Side-Chain Substitutions in an Antibody Fv Directed at a Glycosyltransferase

The starting design is a 221-residue antibody Fv, made of heavy-chain (HC) and light-chain (LC) variable domains. It is modelled against a glycosyltransferase family 4 protein from Enterobacteriaceae, of which the sequence shown may be a single domain. All structures and binding outcomes here are computed predictions, with no affinity measurements behind them.

Target: MSHNVIFPMLSISNHGGVRILLQIANSIANKGGRTKIICPKGTYDTRYNISDKVEIIEVGPAISNKICRWFFFTILFPFYVKNNDTVFANFFVTFYASLLSRILFKKIKIVYFIFL

Starting design: VH: QVQLTESGPGLVAPSQSLSITCTVSGFSLTRNHIHWVRQPPGKGLEWLVVIKPSGSASYNSALKSRLSISKDNSKSQVFLKMNSLQTDDTAMYYCARSGYDFYWGQGTTLTVSS VL: DIELTQSPATLSVTPGDSVSLSCRASQSVDNDVHWYQQKSHESPRLLIKYASRLESGIPSRFSGSGSGTDFTLSINSVETEDFGMYFCQQRKEEQTTFGGGTKLEIK

Predicted structure:
């Protein structure tokens, strides 16, 4: 019944796959898809136009060390997904976080974006 | 737990200004849009304004000249100001967080009367 | 700006009746219409989102249909707690707008 589309994002930049994923998230949300961006605390950048229908969820404490931030995100991410969620991963860390979630939730779908 | 609480003066004389505050908890103003919506007694809902995470705002065109909105992200507060109040501005004023759903506050009553 | 017209303005029924409330948009809003119930001195309560999706915790006697410009909220077998005001909202545009409301009252 409830079906979320989840976008794990470790950082937000002006270029690359992040912009494409944001466009996809906006499009899905504007068509009525329940859409969530899940990111480490302190990594969200308000300069990007994100649909007001997209829910932004920051996880964990703000962590300045990149490797620690990635590790903490990976272990916390599974607590933010449920069965029947679809996860759009674009980076090896977010992919492994998504795989860990799949072990805990048998029915999640993972879409892995290979950056062009 | 998501909560929005409106507070304001309750009663204001005509021609004066309204200032009402929306205090939020359970989410951050740096990631969320906040709307103001009013409802005159016995009437429907009228959208007034949205303030975005960036701090920019969009206003109801009919009321734009009298409205301003601002926020303090660190205090989790959104401020609505309306100038040149008249008796037909008497209404319940709600703040709401948009997202997949609108999350509504409880509202605060404004009466504009002599 | 997108105008929403609700009809009828008032609907008088007996508990157990089935009713339909109409919301018509001045231009297409796709499926981006949401239905609220509001009782006296309360905040609006979301019933239906995106035209047809029942909100969690809302009784299954409520249903929604429509797309584009014409939308309907249906209540199958009205119960006494269902009396009150019903509003539609469009969220297609940033400037969200609401219909004028339909009062559902006991006959």
């Amino acid at each position: 019944m409830s079906h979320n589309v989840i976008f794990p994002m470790l950082s937000i930049s002006n270029h690359g796959g992040v912009r494409i994923l944001l466009q996809i998230a906006n499009s899905i949300a504007n068509k009525g898809g329940r859409t969530k961006i899940i990111c480490p605390k302190g990594t969200y950048d308000t300069r990007y136009n994100i649909s007001d229908k997209v829910e932004i969820i920051e996880v964990g404490p703000a962590i300045s060390n990149k490797i620690c931030r990635w590790f903490f995100f990976t272990i916390l991410f599974p607590f933010y997904v449920k069965n029947n969620d679809t996860v759009f991963a674009n980076f090896f860390v977010t992919f492994y976080a998504s795989l860990l979630s799949r072990i805990l939730f048998k029915k999640i779908k993972i879409v892995y974006f290979i950056f062009l | 737990q998501v909560q929005l609480t409106e507070s304001g003066p309750g009663l204001v004389a005509p021609s004066q200004s309204l200032s009402i505050t929306c205090t939020v908890s359970g989410f951050s103003l740096t990631r969320n849009h906040i709307h103001w919506v009013r409802q005159p007694p016995g009437k429907g809902l009228e959208w007034l304004v949205v303030i975005k995470p960036s701090g920019s705002a969009s206003y109801n065109s009919a009321l734009k000249s009298r409205l301003s909105i601002s926020k303090d992200n660190s205090k989790s507060q959104v401020f609505l100001k309306m100038n040149s109040l008249q008796t037909d501005d008497t209404a319940m004023y709600y703040c709401a967080r948009s997202g997949y759903d609108f999350y509504w506050g409880q509202g605060t009553t404004l009466t504009v009367s002599s | 700006d997108i105008e929403l017209t609700q009809s009828p303005a008032t609907l008088s029924v007996t508990p157990g009746d089935s009713v339909s409330l109409s919301c018509r948009a001045s231009q297409s809003v796709d499926n981006d219409v949401h239905w609220y119930q509001q009782k006296s001195h309360e905040s609006p309560r979301l019933l239906i989102k995106y035209a047809s999706r029942l909100e969690s915790g809302i009784p299954s006697r409520f249903s929604g249909s429509g797309s584009g410009t014409d939308f309907t909220l249906s209540i199958n077998s009205v119960e006494t707690e269902d009396f009150g005001m019903y509003f539609c909202q469009q969220r297609k545009e940033e400037q969200t707008t609401f219909g004028g409301g339909t009062k559902l009252e006991i006959k």

Residues are numbered sequentially along each chain, not by an antibody convention. The Fv sits over a target loop bearing Asp52 and Lys53. HC His33, Ser98 and Gly99 meet target Asp52, while LC Asp32, Tyr50 and Arg91 surround target Lys53. On one flank, HC Tyr100 and LC Tyr50 and Arg53 cover the target loop from Gly32 to Arg34. On the other, HC Arg31 and Pro53 reach target Tyr44, Thr46, Ile56 and Glu58. Each trial is compared with the parent sequence, meaning the best design up to that point.

Trial 1. LC R91F replaces an arginine in CDR-L3 that lies against target Lys53 and hydrogen-bonds to it through its own main chain. Predicted engagement of the target by the R91F variant wanes sharply, and the substitution is discarded. No reliable pose emerges, so there are no new contacts to inspect. Phenylalanine keeps the bulk but lacks the charge and flexibility of arginine, either of which may matter.

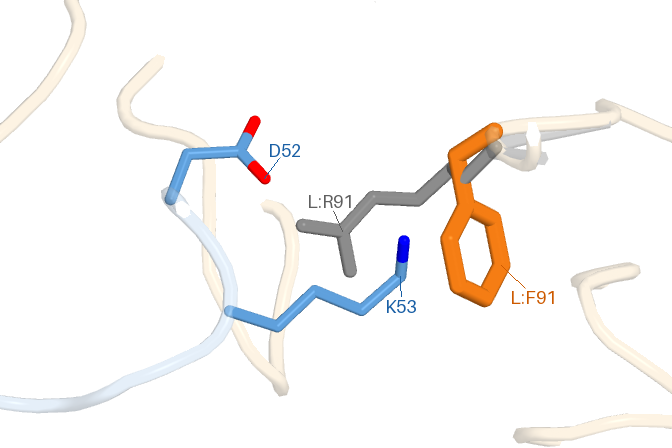
LC R91F is superimposed on the parent pose near target Asp52 and Lys53, with the old side chain in gray, the new one in orange and target residues in blue. Dashes in these pictures mark polar contacts in a single prediction; some don't hold up in repeat predictions, and the text doesn't count them.

Trial 2. LC R91Y puts tyrosine in place of the same arginine beside target Lys53. The R91Y variant is predicted to bind the target far worse and is not kept. Its placement is again uncertain. Adding a hydrogen-bonding hydroxyl to the ring apparently does not make up for the missing guanidinium group.

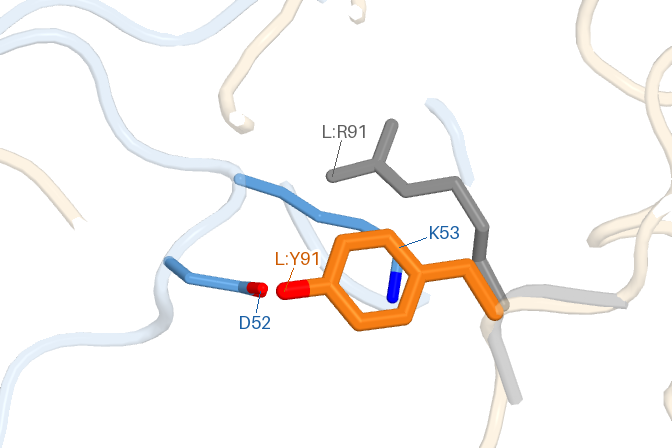
LC R91Y is superimposed on the parent pose near target Asp52 and Lys53.

Trial 3. Here LC R91L is examined, exchanging the arginine that rests on target Lys53 for a branched aliphatic residue. Predicted binding is greatly diminished by it, and Arg91 stays. The variant has no well-defined position on the target. Since leucine fares poorly without a ring, aromatic shape alone is unlikely to explain the losses at this site.

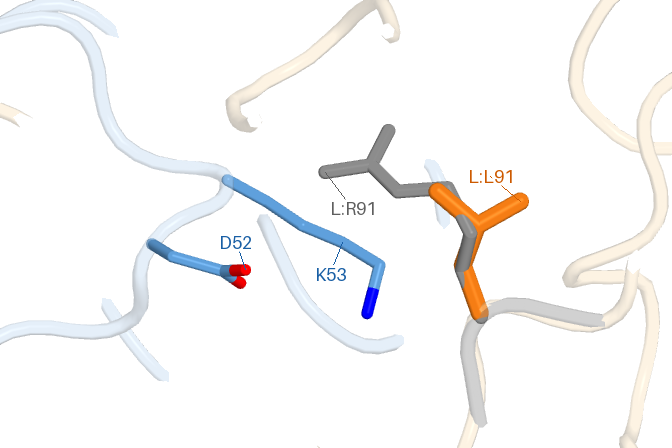
LC R91L is superimposed on the parent pose near target Asp52 and Lys53.

Trial 4. HC S54N enlarges a CDR-H2 serine that only grazes target Thr46. Predicted engagement persists essentially unchanged, and the serine is retained. Asn54 makes no consistent contact with the target, which suggests that this peripheral position contributes little with either small polar side chain.

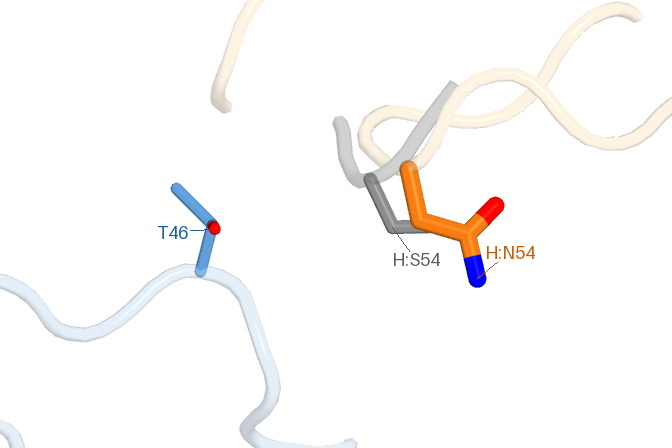
HC S54N is shown with target Thr46.

Trial 5. LC R91E reverses the charge of the residue lying along target Lys53. The R91E variant is expected to bind far worse and is set aside. No dependable pose is obtained. Glutamate might seem a natural partner for lysine, but target Asp52 is also nearby. A preference for a long, positive side chain beside that aspartate would fit all four replacements, although it remains an inference.

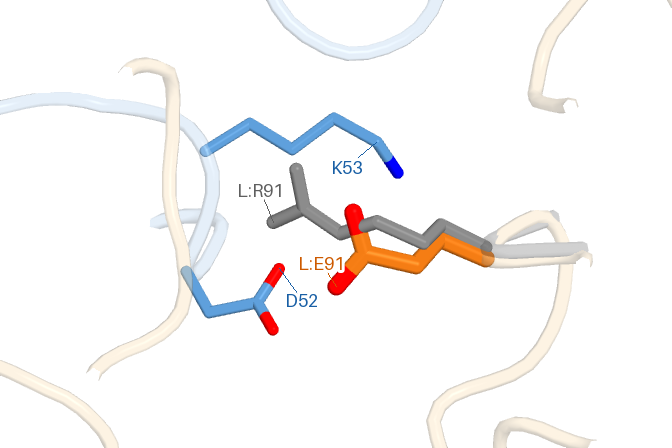
LC R91E is superimposed on the parent pose near target Asp52 and Lys53.

Trial 6. Here HC Y100D is examined, replacing a CDR-H3 tyrosine that rests against target Arg34. Computed binding is severely diminished by it, so the tyrosine remains. The complex cannot be modelled with confidence. Aspartate could in principle pair with arginine, but it is short and costly to strip of water, and it probably cannot replace the broad surface of a ring.

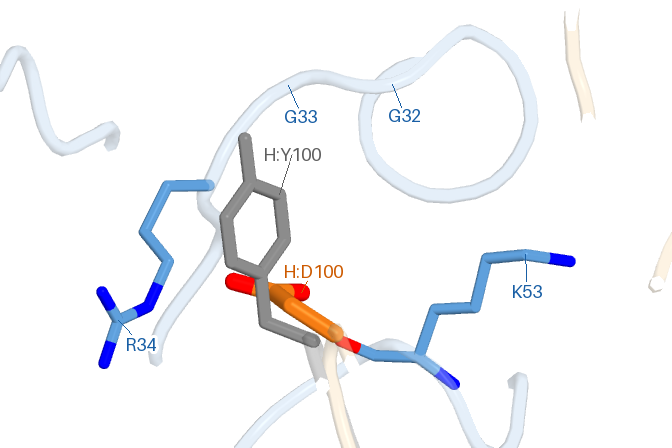
HC Y100D is superimposed on the parent pose near target Gly32, Gly33, Arg34 and Lys53.

Trial 7. HC R31E alters a CDR-H1 arginine that touches target Tyr44, Ile56 and Glu58 and forms a salt bridge with the last. Modelled engagement of the target holds about level, and the parent sequence stands. Glu31 still contacts target Ile56 and hydrogen-bonds to the main chain of target Glu58, despite the proximity of the two negative charges. HC Tyr100 also gains contact with target Gly33. The salt bridge therefore seems dispensable, perhaps because the new contacts offset its loss.

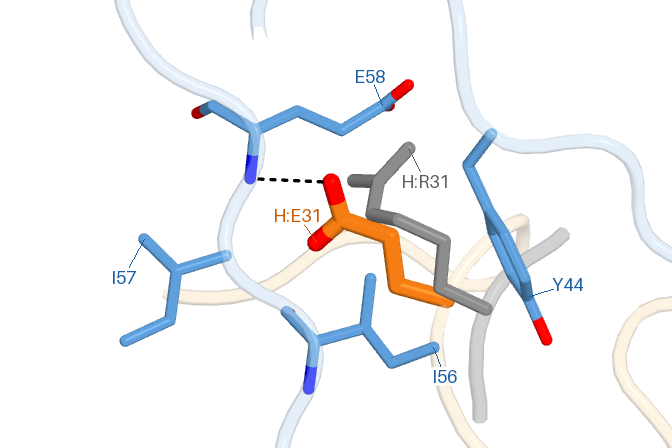
HC R31E is shown with target Tyr44, Ile56, Ile57 and Glu58.

Trial 8. LC D32S removes the CDR-L1 carboxylate that forms a salt bridge with target Lys53. The D32S variant is predicted to bind about as well, and it is not adopted. Ser32 merely brushes the lysine. Ion pairs on a protein surface often yield little net energy, because water solvates the separated charges well, and that may be the case here.

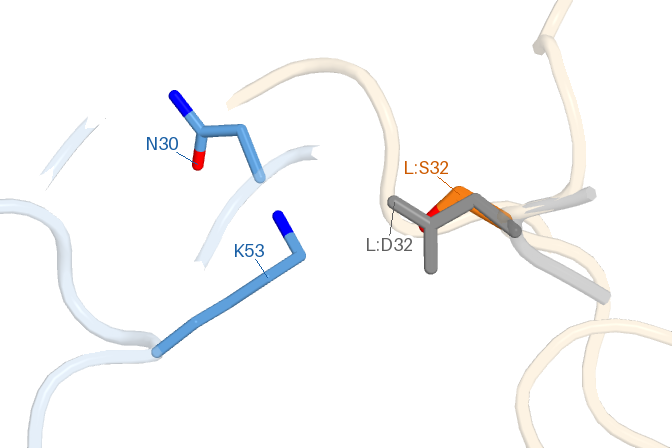
LC D32S is shown with target Asn30 and Lys53.

Trial 9. Here HC N32S is examined, shortening a CDR-H1 asparagine that has no persistent contact with the target. Predicted binding is enhanced by it, and the variant becomes the parent sequence. Ser32 makes no lasting contact either, but neighboring HC Arg31 gains a hydrogen bond to the main chain of target Ile56. LC Arg91 also comes close to the like charge of target Lys53. The benefit is probably indirect, with the smaller residue letting CDR-H1 settle against the target strand.

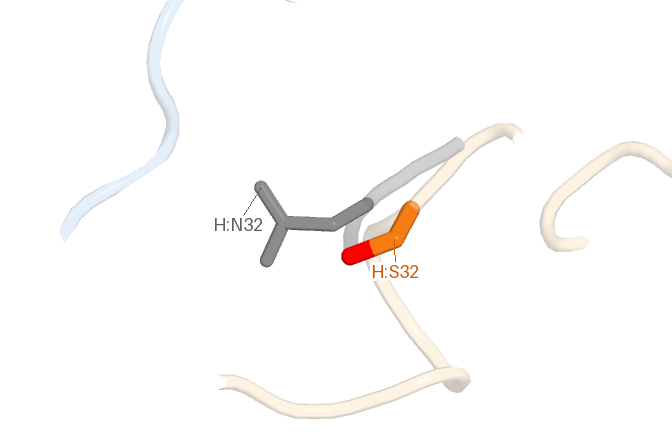
HC N32S is shown, with no target residue near enough to be drawn.

Trial 10. LC R91E is now made in the parent sequence carrying HC Ser32. Here LC Arg91 keeps its packing and main-chain hydrogen bond to target Lys53, with their positive charges close together. Predicted engagement by the variant falls steeply, and arginine is kept. Once more there is no trustworthy pose. Whatever arginine supplies evidently outweighs the repulsion, so a pair of nearby like charges is not sufficient reason to reverse one of them.

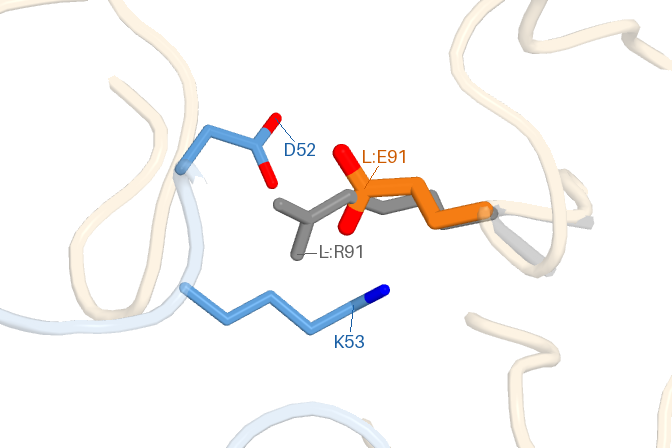
LC R91E is superimposed on the current parent pose near target Asp52 and Lys53.

Trial 11. HC R31T replaces the arginine that now contacts target Ile56 and Glu58, hydrogen-bonding to the main chain of the first and forming a salt bridge with the second. The R31T variant is predicted to bind the target better and becomes the parent sequence, with HC Ser32 carried forward. Thr31 preserves the packing and the hydrogen bond while giving up the salt bridge. The main chain of HC Tyr100 gains a hydrogen bond to target Glu55, and LC Tyr50 gains one to the main chain of target Ala29. LC Tyr50 no longer packs against target Lys53, and the close approach of charges between that lysine and LC Arg91 disappears. A compact polar residue may let the whole Fv seat more favorably, and with the glutamate result this suggests that fit matters more than charge at HC position 31.

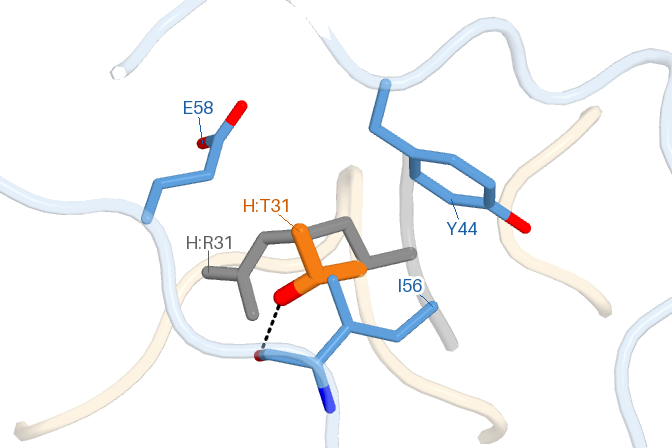
HC R31T is shown with target Tyr44, Ile56 and Glu58.

Trial 12. Here LC S52T is examined, adding a methyl group to a CDR-L2 serine that makes no regular contact with the target. Computed binding is largely unaffected by it, and the parent sequence is retained. Thr52 likewise stays clear of the target. The hydrogen bond from LC Tyr50 to target Ala29 is lost, which suggests that this bond contributes little.

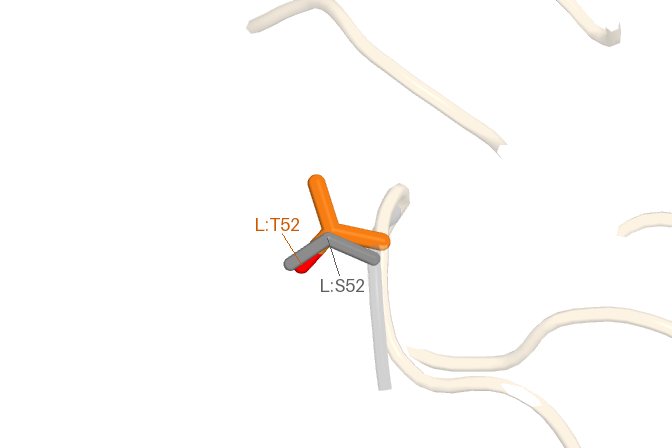
LC S52T is shown, with no target residue within drawing range.

Trial 13. HC Y103R introduces a positive charge at the end of CDR-H3, where the tyrosine has no stable target contact. Predicted engagement remains much the same, and the substitution is not carried forward. Arg103 finds no steady partner, and the bond between LC Tyr50 and target Ala29 again lapses. An added charge seems to offer little when it stays outside the interface.

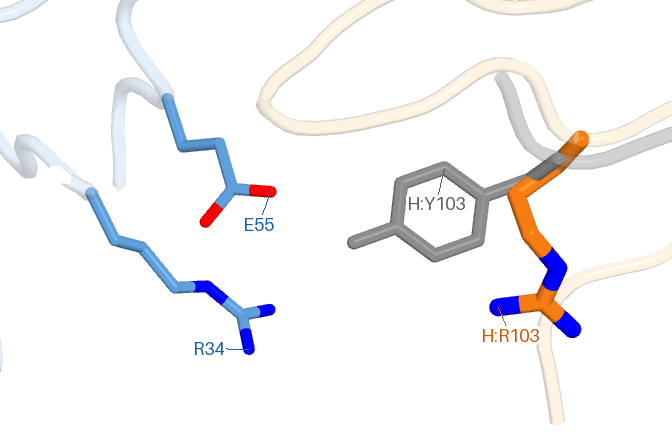
HC Y103R is shown with target Arg34 and Glu55.

Trial 14. HC G99E adds a side chain to the CDR-H3 glycine whose main chain hydrogen-bonds to that of target Asp52. The G99E variant is expected to bind far worse and is dropped. The main-chain bond survives, but Glu99 presses against target Glu55, bringing two carboxylates together. HC Tyr100 loses its hydrogen bond to that glutamate, and HC Pro53 loses contact with target Tyr44. Repulsion and crowding are both plausible causes, and this one substitution cannot separate them.

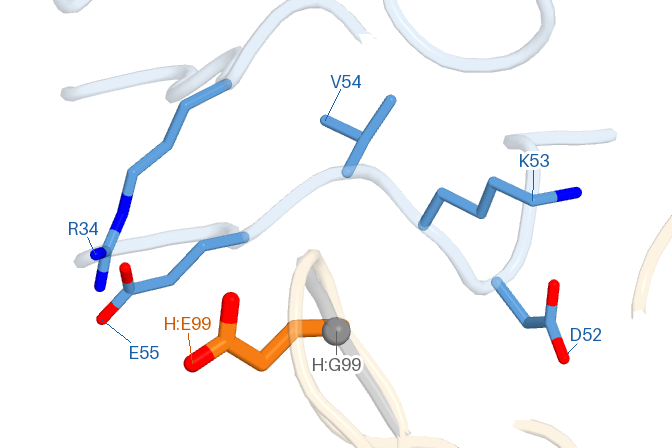
HC G99E is shown with target Arg34, Asp52, Lys53, Val54 and Glu55.

Trial 15. Here HC Y100F is examined, removing the hydroxyl from a tyrosine that covers target Gly33 and Arg34 and bonds through its main chain to target Glu55. Predicted binding is scarcely affected by it, and tyrosine is retained. Phe100 keeps both packing contacts, although the hydrogen bond is lost. Set beside the aspartate result, this points to the ring as the important feature.

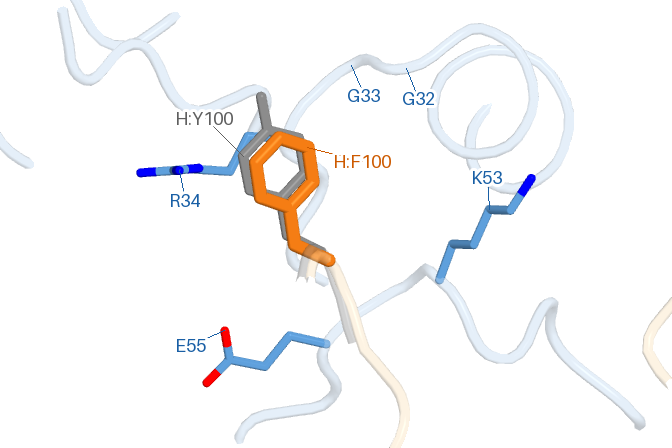
HC Y100F is shown with target Gly32, Gly33, Arg34, Lys53 and Glu55.

The best design overall carries HC N32S and HC R31T. It is predicted to bind far better than the starting design, with moderate confidence in the modelled interface.

Final design: VH: QVQLTESGPGLVAPSQSLSITCTVSGFSLTTSHIHWVRQPPGKGLEWLVVIKPSGSASYNSALKSRLSISKDNSKSQVFLKMNSLQTDDTAMYYCARSGYDFYWGQGTTLTVSS VL: DIELTQSPATLSVTPGDSVSLSCRASQSVDNDVHWYQQKSHESPRLLIKYASRLESGIPSRFSGSGSGTDFTLSINSVETEDFGMYFCQQRKEEQTTFGGGTKLEIK

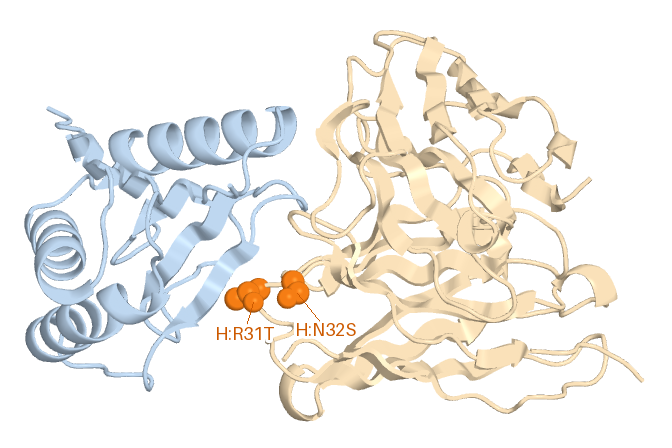
The final complex is shown with the target in pale blue, the binder in pale orange and the side chains that differ from the start as orange spheres.

The predictions favor a binder centered on target Asp52 and Lys53. In the final model, HC His35, Ser98 and Gly99 hydrogen-bond to the aspartate, and LC Arg91 forms a salt bridge with it while lying against the lysine. That salt bridge offers a likely reason why arginine is preferred at LC 91 over the aromatic, aliphatic and acidic residues tried. HC 100 is best served by an aromatic ring over target Gly33 and Arg34, and HC 99 by glycine, though only glutamate is compared with it. In CDR-H1, the favored residues are small and polar, with threonine at HC 31 against target Ile56 and Glu58 and serine beside it at HC 32.

The salt bridges to target Glu58 and from LC Asp32 to target Lys53 appear optional, and HC 54, HC 103 and LC 52 tolerate the substitutions tried without predicted gain. The changes to avoid are replacing LC Arg91, trading the ring at HC 100 for a short acid, and placing a carboxylate at HC 99 next to target Glu55.